Shaping a nanobody against a DUF192 domain-containing protein

A phenylalanine stands out among the mostly small or polar loop residues at one site on the target, a DUF192 domain-containing protein from Actinomycetes. The binder is a nanobody, a single antibody domain with three variable loops, CDR1 to CDR3. All structures here are computed, and every change in binding is a model's judgment of the interface rather than a measurement.

Target sequence: MKLHNGRGWLKKDGTRIAPLEVAASHKKRTRGLLGRNGVEGAFLISPCSGVHTFQMRFPLDVAYLDRSWTVIAIVRMKRNRLGRNRLRARHVLEAEWGALERWGVSRGDRLEIEYDATR

Starting nanobody: DVQLQESGGGLVQAGGSLRLSCAASGSISDFDVLGWWRQAPGKEREFVARIFKSGNIGLADSVKGRFTISIDSAENTLALQMNRLKPEDTAVYYCFAFSFRSYWGQGTQVTVSS

The two are predicted to dock like this:
């Protein structure tokens, strides 16, 4: 599936678990959450297989997803850190520190995304 | 795949200067973050310097005022100018690049004699 920039919902087992922002263009993926003081919900960067938190203003929960949208790794990243490459990763999901646990997201989970309706 | 190759390492006396270069197999201007890390014997790899595509620069506190990071677009290289070197700067220096994942060079040895 080819993604586009937009907003919607992160889903698990058919249930919306968090509001979602998708970064799919080169510019949005490069920018990430830089310049922000936090994130409400989930922020998806795709395609992507690595993460850094250089110049971030806040720490992150990070989930790495493979091409089947299965969570293959979850890490909590302090600011100014470089994450390990994940060769199987195709998508990176970022959230505020502690959010993935609160949403019940674990390694092995298969996640889905849903865009907001088009008018 | 991206290949990074460092050069310019060597032995230098304390107080001296050294310039490292890093060549990339693709255009170096395509990376979002470029930088240098180092690893001394028995220690973890540590951040030294980075430069963002925007031109923003970050330096480790231990090297501020002594090291300068730059991009030479004409030569397609990342450079690290190291001045007023100290024995504590002795390490293997790695070129680093990031574009949605990290890429690392093989490293070049810098040895600063007292």
């Amino acid at each position: 599936m080819k993604l586009h920039n937009g907003r919607g919902w992160l889903k698990k087992d058919g249930t919306r678990i968090a509001p979602l922002e998708v970064a799919a263009s080169h510019k949005k993926r490069t920018r990430g959450l830089l310049g922000r003081n936090g994130v409400e919900g989930a922020f998806l960067i795709s395609p992507c297989s690595g993460v850094h938190t250089f110049q971030m203003r806040f720490p992150l929960d990070v989930a790495y997803l493979d091409r089947s949208w299965t969570v293959i790794a979850i890490v909590r990243m302090k600011r100014n850190r470089l994450g390990r490459n994940r060769l199987r990763a195709r998508h990176v999901l970022e959230a505020e520190w502690g959010a993935l646990e609160r949403w019940g997201v674990s390694r092995g989970d298969r996640l889905e995304i849903e865009y907001d309706a088009t008018r | 795949d991206v290949q990074l190759q460092e050069s310019g390492g060597g032995l230098v006396q304390a107080g001296g200067s050294l310039r490292l270069s890093c060549a990339a197999s693709g255009s170096i201007s395509d990376f979002d973050v470029l930088g240098w890390w180092r690893q001394a014997p028995g220690k973890e790899r540590e951040f030294v310097a980075r430069i963002f595509k925007s031109g923003n620069i970050g330096l480790a506190d231990s090297v501020k005022g002594r090291f300068t990071i730059s991009i030479d677009s004409a030569e397609n290289t990342l450079a690290l100018q190291m001045n007023r070197l100290k024995p504590e700067d002795t390490a293997v220096y790695y070129c680093f690049a990031f574009s949605f994942r990290s890429y690392w060079g093989q490293g070049t040895q810098v040895t600063v004699s007292s």

Residues are numbered sequentially along each chain, not by an antibody scheme. The target's phenylalanine, Phe54, shares a loop with Cys48, Ser49, Gly50, Val51, His52 and Gln55. Another loop runs from Leu82 to Asn85, and a helical segment supplies His26, Arg29 and Thr30. The nanobody's CDR1 initially meets Thr30 and His52, CDR2 meets Phe54 and Gln55, and CDR3 reaches all three regions. Each variant is made from the running best and compared with it, and mutations always refer to the nanobody.

With Phe52→Val + Arg101→Gly, the modelled interface deteriorates. In the starting design, Phe52 of CDR2 lies against the target's Phe54 and Gln55, while Arg101 of CDR3 contacts Asn85. Valine has less reach, and glycine removes a side chain and loosens the backbone. The variant cannot be placed reliably on the target, so neither mutation can be singled out, and both are dropped.

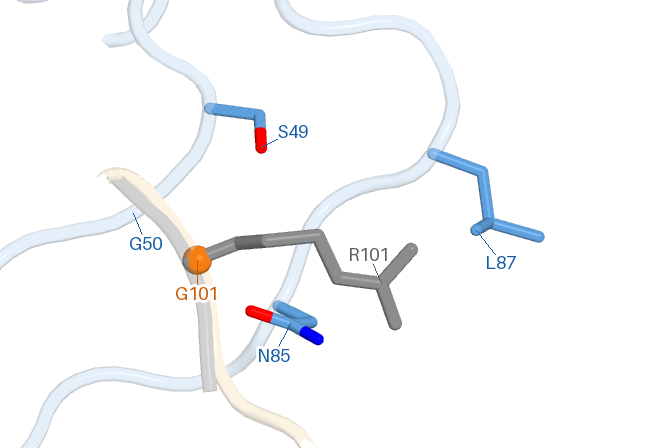
Arg101→Gly near the target's Ser49, Gly50, Asn85 and Leu87, with the old side chain in gray, the new in orange and target residues in blue. Each close-up shows one of several predicted models, with close polar atoms joined by dashes; some don't hold up in repeat predictions, and the text doesn't count them.

Ser99→Leu is predicted to bind more tightly. This CDR3 serine has no consistent contact with the target, whereas leucine just brushes His26 and Thr30. A longer, nonpolar side chain may begin to cover the helix surface, although such light contact is only a partial explanation. Leu99 enters the running best.

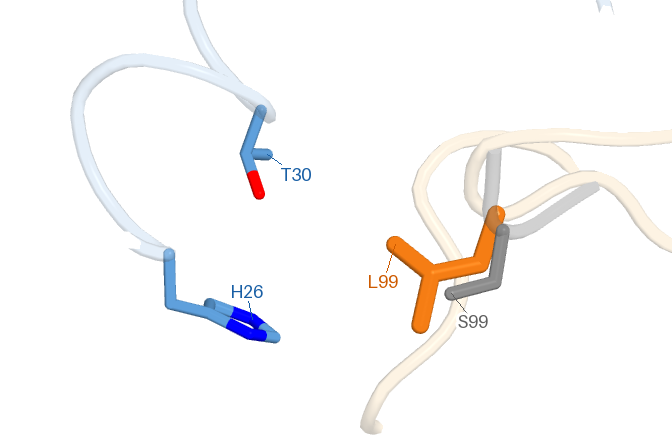
Ser99→Leu beside the target's His26 and Thr30.

Phe52→Met improves the modelled interface. Methionine rests against the target's Phe54 and Gln55 just as the ring does, and nearby Asn56 of the nanobody now contacts Gln55 and hydrogen-bonds to it. A flexible, unbranched side chain plausibly lets CDR2 settle more comfortably while retaining nonpolar contact. Met52 is carried forward.

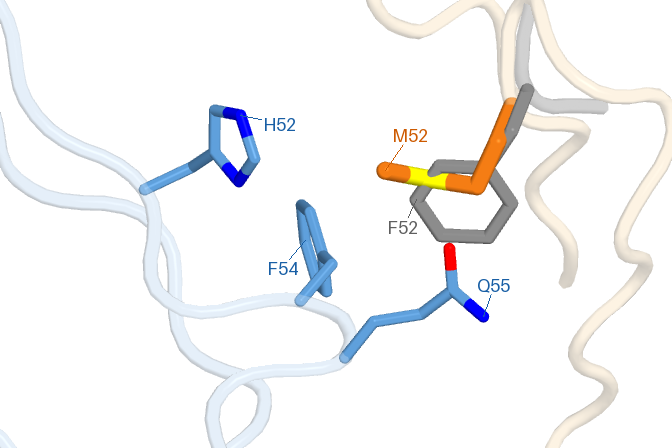
Phe52→Met with the target's His52, Phe54 and Gln55.

Ser102→Gln leaves predicted binding about the same. In CDR3, the serine uses its backbone to hydrogen-bond to the target's Asn85. Glutamine lacks that bond but lies against Leu82 and Asn85 and bonds to the backbone of Gly83. Elsewhere, the nanobody's Asn56 loses its hydrogen bond to Gln55. Gains and losses may cancel, and the running best keeps serine.

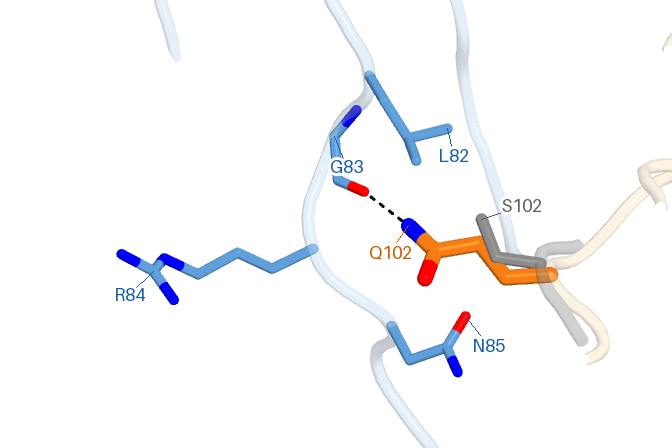
Ser102→Gln beside the target loop from Leu82 to Asn85.

After Phe96→Leu, at the base of CDR3, the nanobody is predicted to bind more tightly. Both side chains contact the target's Leu82, so the contacts do not explain the gain. The smaller leucine may simply fit this hydrophobic patch more easily. It joins Met52 and Leu99 in the running best.

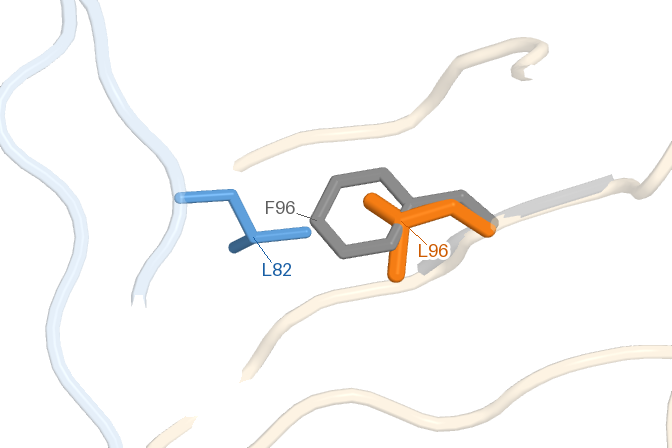
Phe96→Leu against the target's Leu82.

Phe100→Ile makes the modelled interface deteriorate sharply. This CDR3 phenylalanine sits against the target's His26, Arg29 and Cys48, while its backbone hydrogen-bonds to the backbone of Ser49 and Gly50. Isoleucine preserves those bonds and trades His26 for Thr30, which the nanobody's Leu99 now also contacts. These modest shifts hardly account for the loss. Isoleucine branches right beside the backbone, which may be awkward where the two chains approach so closely. Phe100 stays.

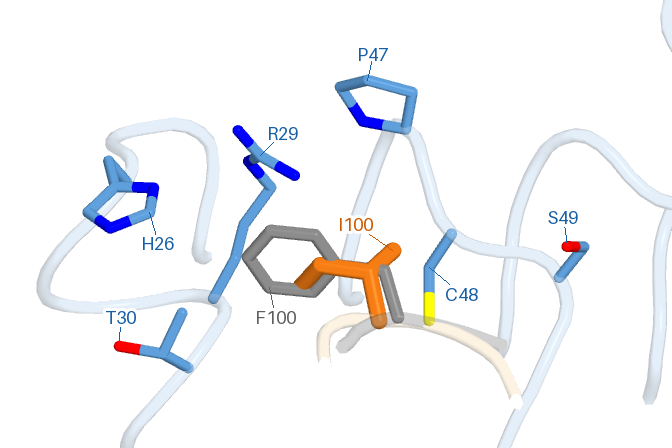
Phe100→Ile among the target's His26, Arg29, Thr30, Pro47, Cys48 and Ser49.

The pair Phe98→Leu + Phe100→Leu is predicted to bind far more weakly. Phe98, also in CDR3, bridges two target loops, touching Gly50, Val51 and His52 on one and Leu82 on the other. Leucine there retains only His52. Leu100 keeps the backbone bonds but exchanges His26 for Thr30, and Leu99 also picks up Thr30. The broken bridge is a plausible cause, though this variant alone cannot separate the mutations. Neither is kept.

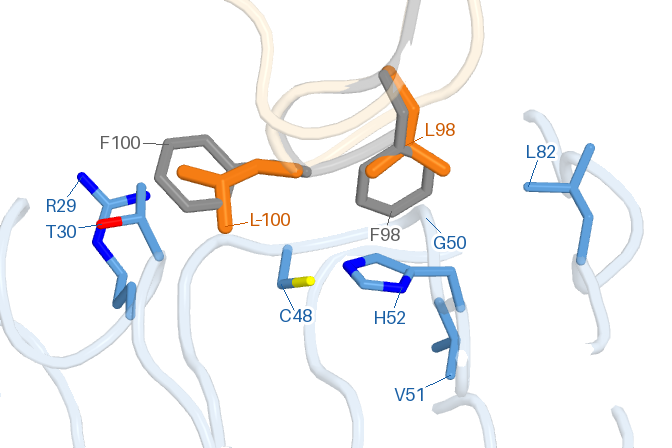
Phe98→Leu + Phe100→Leu with the target's Arg29, Thr30, Cys48, Gly50, Val51, His52 and Leu82.

With Asp32→Thr + Ser102→Asn, the modelled interface improves. In CDR1, aspartate only grazes the target's Thr30 and His52, whereas the uncharged threonine settles against Thr30. Asn102 keeps the backbone hydrogen bond to Asn85 and adds a bond to the Gly83 backbone, along with contact with Leu82 and Asn85. Its short amide thus appears to combine what serine and glutamine each offer. The credit cannot be divided, and both mutations enter the running best.

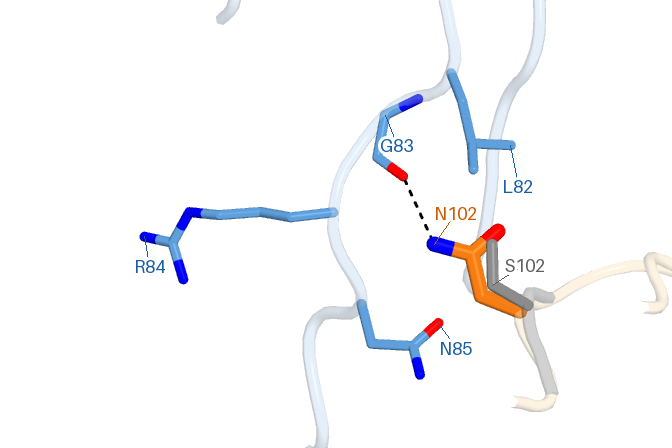
Ser102→Asn beside the target's Leu82, Gly83, Arg84 and Asn85.

Phe98→Pro is predicted to bind much more weakly, and no dependable bound arrangement emerges. Proline removes the aromatic ring that spans the target's Gly50, Val51, His52 and Leu82, and it also constrains the CDR3 backbone. Either effect could unseat the loop, and the mutation is discarded.

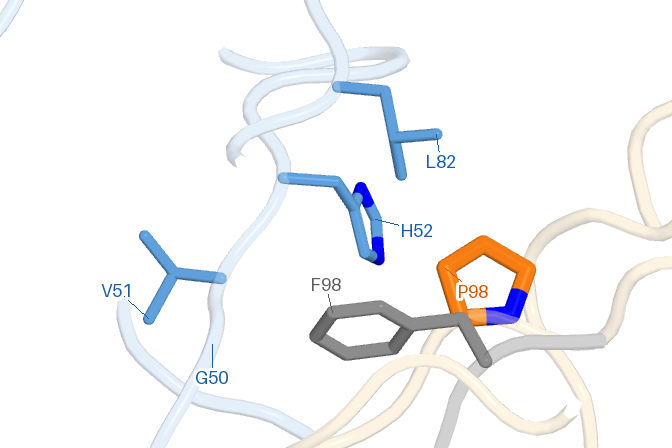
Phe98→Pro with the target's Gly50, Val51, His52 and Leu82.

The modelled interface deteriorates with Phe100→Gln. Glutamine maintains the backbone bonds to the target's Ser49 and Gly50 and forms new hydrogen bonds to Arg29 and Thr30, but it no longer lies against His26 or Thr30. A polar group must give up water to enter an interface, and the new bonds may not repay that cost or replace the ring's nonpolar surface. The running best is unchanged.

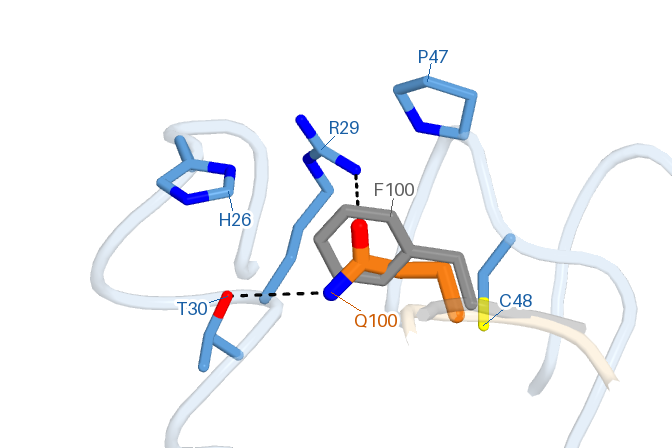
Phe100→Gln among the target's His26, Arg29, Thr30, Pro47 and Cys48.

Leu99→Pro weakens predicted binding. In the running best, leucine now rests on the target's His26, while proline makes no lasting contact. Together with the earlier gain over serine, this suggests that the position benefits from enough length to reach the helix, although proline's rigidity may also matter. Leucine is retained.

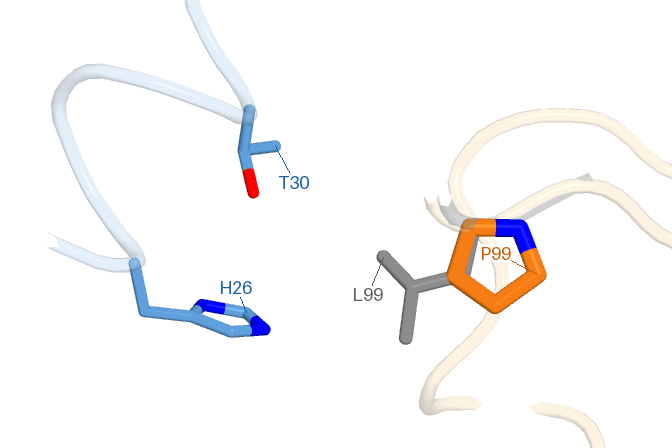
Leu99→Pro beside the target's His26 and Thr30.

Phe100→Leu on its own leaves the modelled interface essentially unchanged. Leucine gives up the target's His26 but keeps Arg29, Thr30, Cys48 and the backbone bonds, so neither an aromatic ring nor its contact with His26 seems essential. Isoleucine has the same partners yet fares much worse, which points to side-chain shape. The result also implicates Leu98 in the earlier double leucine variant, though the background has since changed. Phe100 remains.

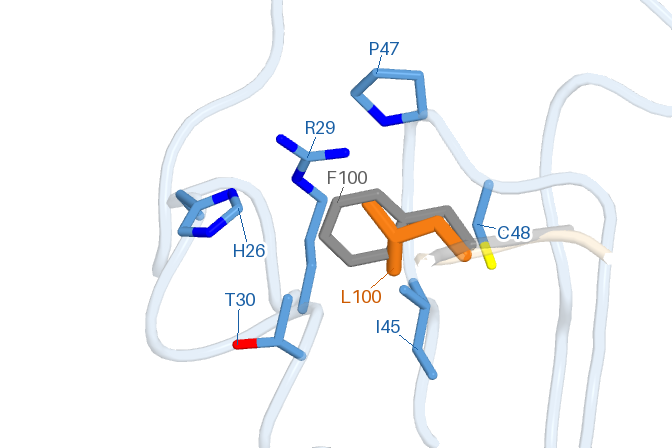
Phe100→Leu with the target's His26, Arg29, Thr30, Ile45, Pro47 and Cys48.

Arg101→His makes little difference to predicted binding. Arginine by now only skims the target's Ser49, Gly50 and Asn85. Histidine contacts Asn85 and hydrogen-bonds to both it and Ser49, and the backbone of the nanobody's Phe100 gains a bond to Ser49. These additions bring no evident benefit, perhaps because water satisfies the same polar groups equally well. The running best keeps arginine.

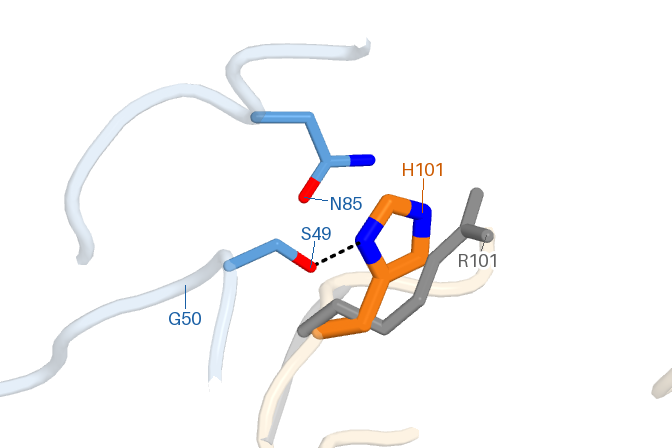
Arg101→His near the target's Ser49, Gly50 and Asn85.

For Phe100→Tyr, the modelled interface holds roughly steady. Tyrosine preserves the ring's contacts with the target's His26, Arg29, Thr30 and Cys48, as well as the backbone bonds, and adds hydrogen bonds to His26 and Arg29. The position apparently tolerates a hydroxyl on a large nonpolar ring without rewarding it. Tyrosine is not adopted.

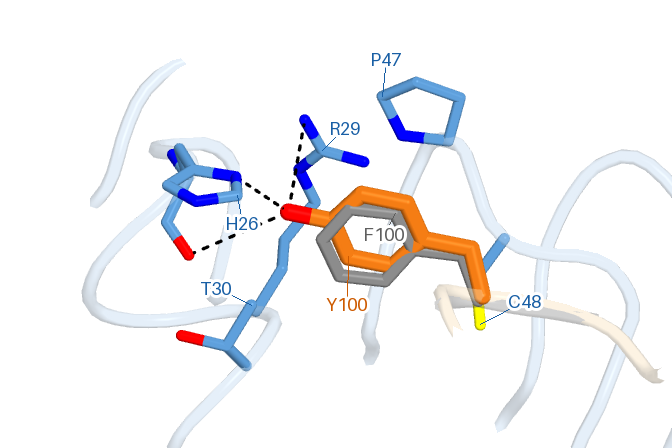
Phe100→Tyr among the target's His26, Arg29, Thr30, Pro47 and Cys48.

Met52→Phe, which restores the original CDR2 residue, is predicted to bind far more weakly. Both side chains meet the target's Phe54 and Gln55, so the contacts alone do not explain the drop. Methionine is now favored in both directions of the exchange, consistent with a surface that suits a pliable chain better than a rigid ring. Met52 stays.

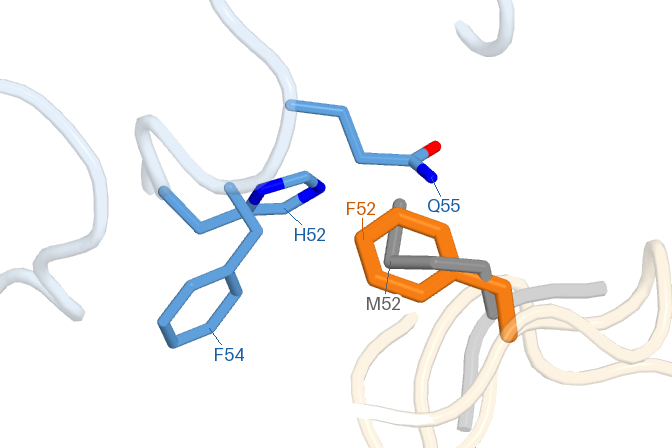
Met52→Phe with the target's His52, Phe54 and Gln55.

With Asn102→Tyr, the modelled interface deteriorates greatly. Tyrosine keeps asparagine's partners on the target, extends its contact to Gly83 and Arg84, and adds a hydrogen bond to the Asn85 backbone. Nothing in these contacts signals a loss. Since serine, glutamine and asparagine are all accommodated, the bulky ring may strain the fit against this loop. Asparagine is retained.

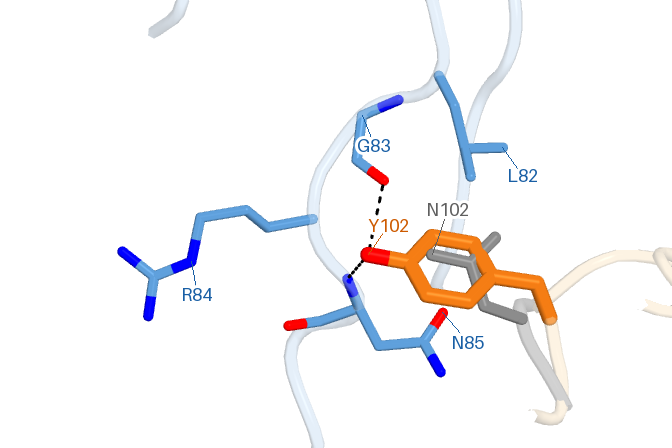
Asn102→Tyr beside the target loop from Leu82 to Asn85.

Thr32→Ile + Phe100→His is predicted to bind more weakly. Ile32 keeps contact with the target's Thr30 and also reaches His52. His100 preserves the backbone bonds and still meets Arg29 and Cys48, but loses His26 and Thr30. A smaller, more polar ring could carry the same drawback as glutamine, but neither mutation is tested alone, so the cause is uncertain. Both are dropped.

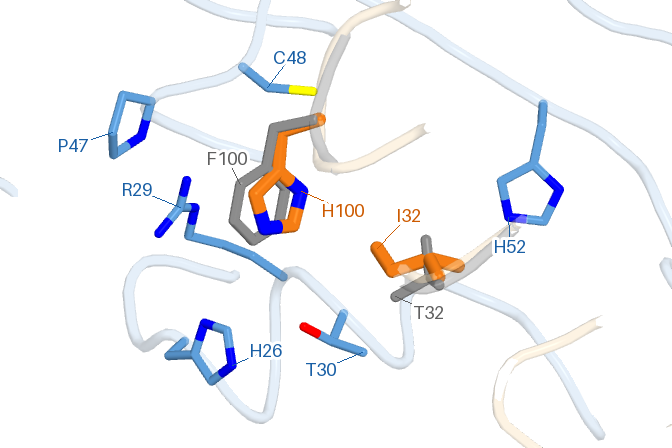
Thr32→Ile + Phe100→His with the target's His26, Arg29, Thr30, Pro47, Cys48 and His52.

Phe98→Ile + Phe100→Tyr causes a large deterioration of the modelled interface, leaving the nanobody without a well-defined position on the target. Because Tyr100 alone is neutral in the same running best, Ile98 is the likely cause. Its short, branched side chain probably cannot span the target's Gly50, Val51, His52 and Leu82 as phenylalanine does. The pair is not kept.

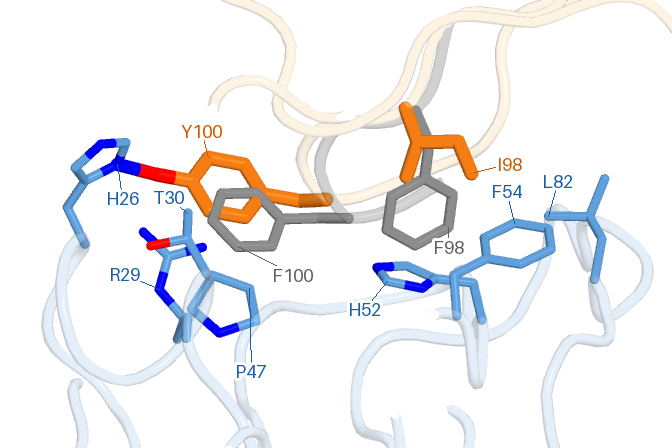
Phe98→Ile + Phe100→Tyr with the target's His26, Arg29, Thr30, Pro47, His52, Phe54 and Leu82.

The best design overall carries Asp32→Thr + Phe52→Met + Phe96→Leu + Ser99→Leu + Ser102→Asn. It is predicted to bind far more tightly than the starting nanobody, and its interface is modelled with confidence.

Final nanobody: DVQLQESGGGLVQAGGSLRLSCAASGSISDFTVLGWWRQAPGKEREFVARIMKSGNIGLADSVKGRFTISIDSAENTLALQMNRLKPEDTAVYYCLAFLFRNYWGQGTQVTVSS

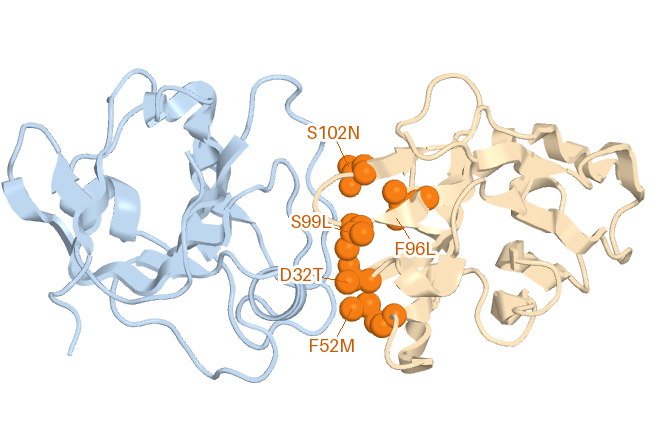
The whole final complex, with the target in pale blue, the nanobody in pale orange and the side chains that differ from the start as orange spheres.

Against this target, the predictions favor a binder anchored by CDR3. Phenylalanine at position 98 bridges the target's Gly50 to His52 stretch and Leu82, and every variant replacing it fares much worse. Position 100 pairs its backbone with Ser49 and Gly50 and calls for a large, mostly nonpolar side chain against Arg29, Thr30 and Cys48, with phenylalanine, tyrosine and leucine serving about equally. Leucine is favored at 99, toward His26, and at 96, where it joins the framework's Trp37 and Trp104 around Leu82. Beside the target's Phe54, flexible methionine is preferred at 52, with the nanobody's Val33, Trp37 and Arg50 completing the contact. A small polar residue suits 102, and asparagine there is favored in combination with threonine at 32.

The predictions argue against proline at 98 or 99, leucine or isoleucine at 98, isoleucine or glutamine at 100, phenylalanine at 52 and tyrosine at 102. Extra hydrogen bonds at 100 or 101 bring no predicted gain, so what this site appears to reward most is a side chain of fitting size and shape.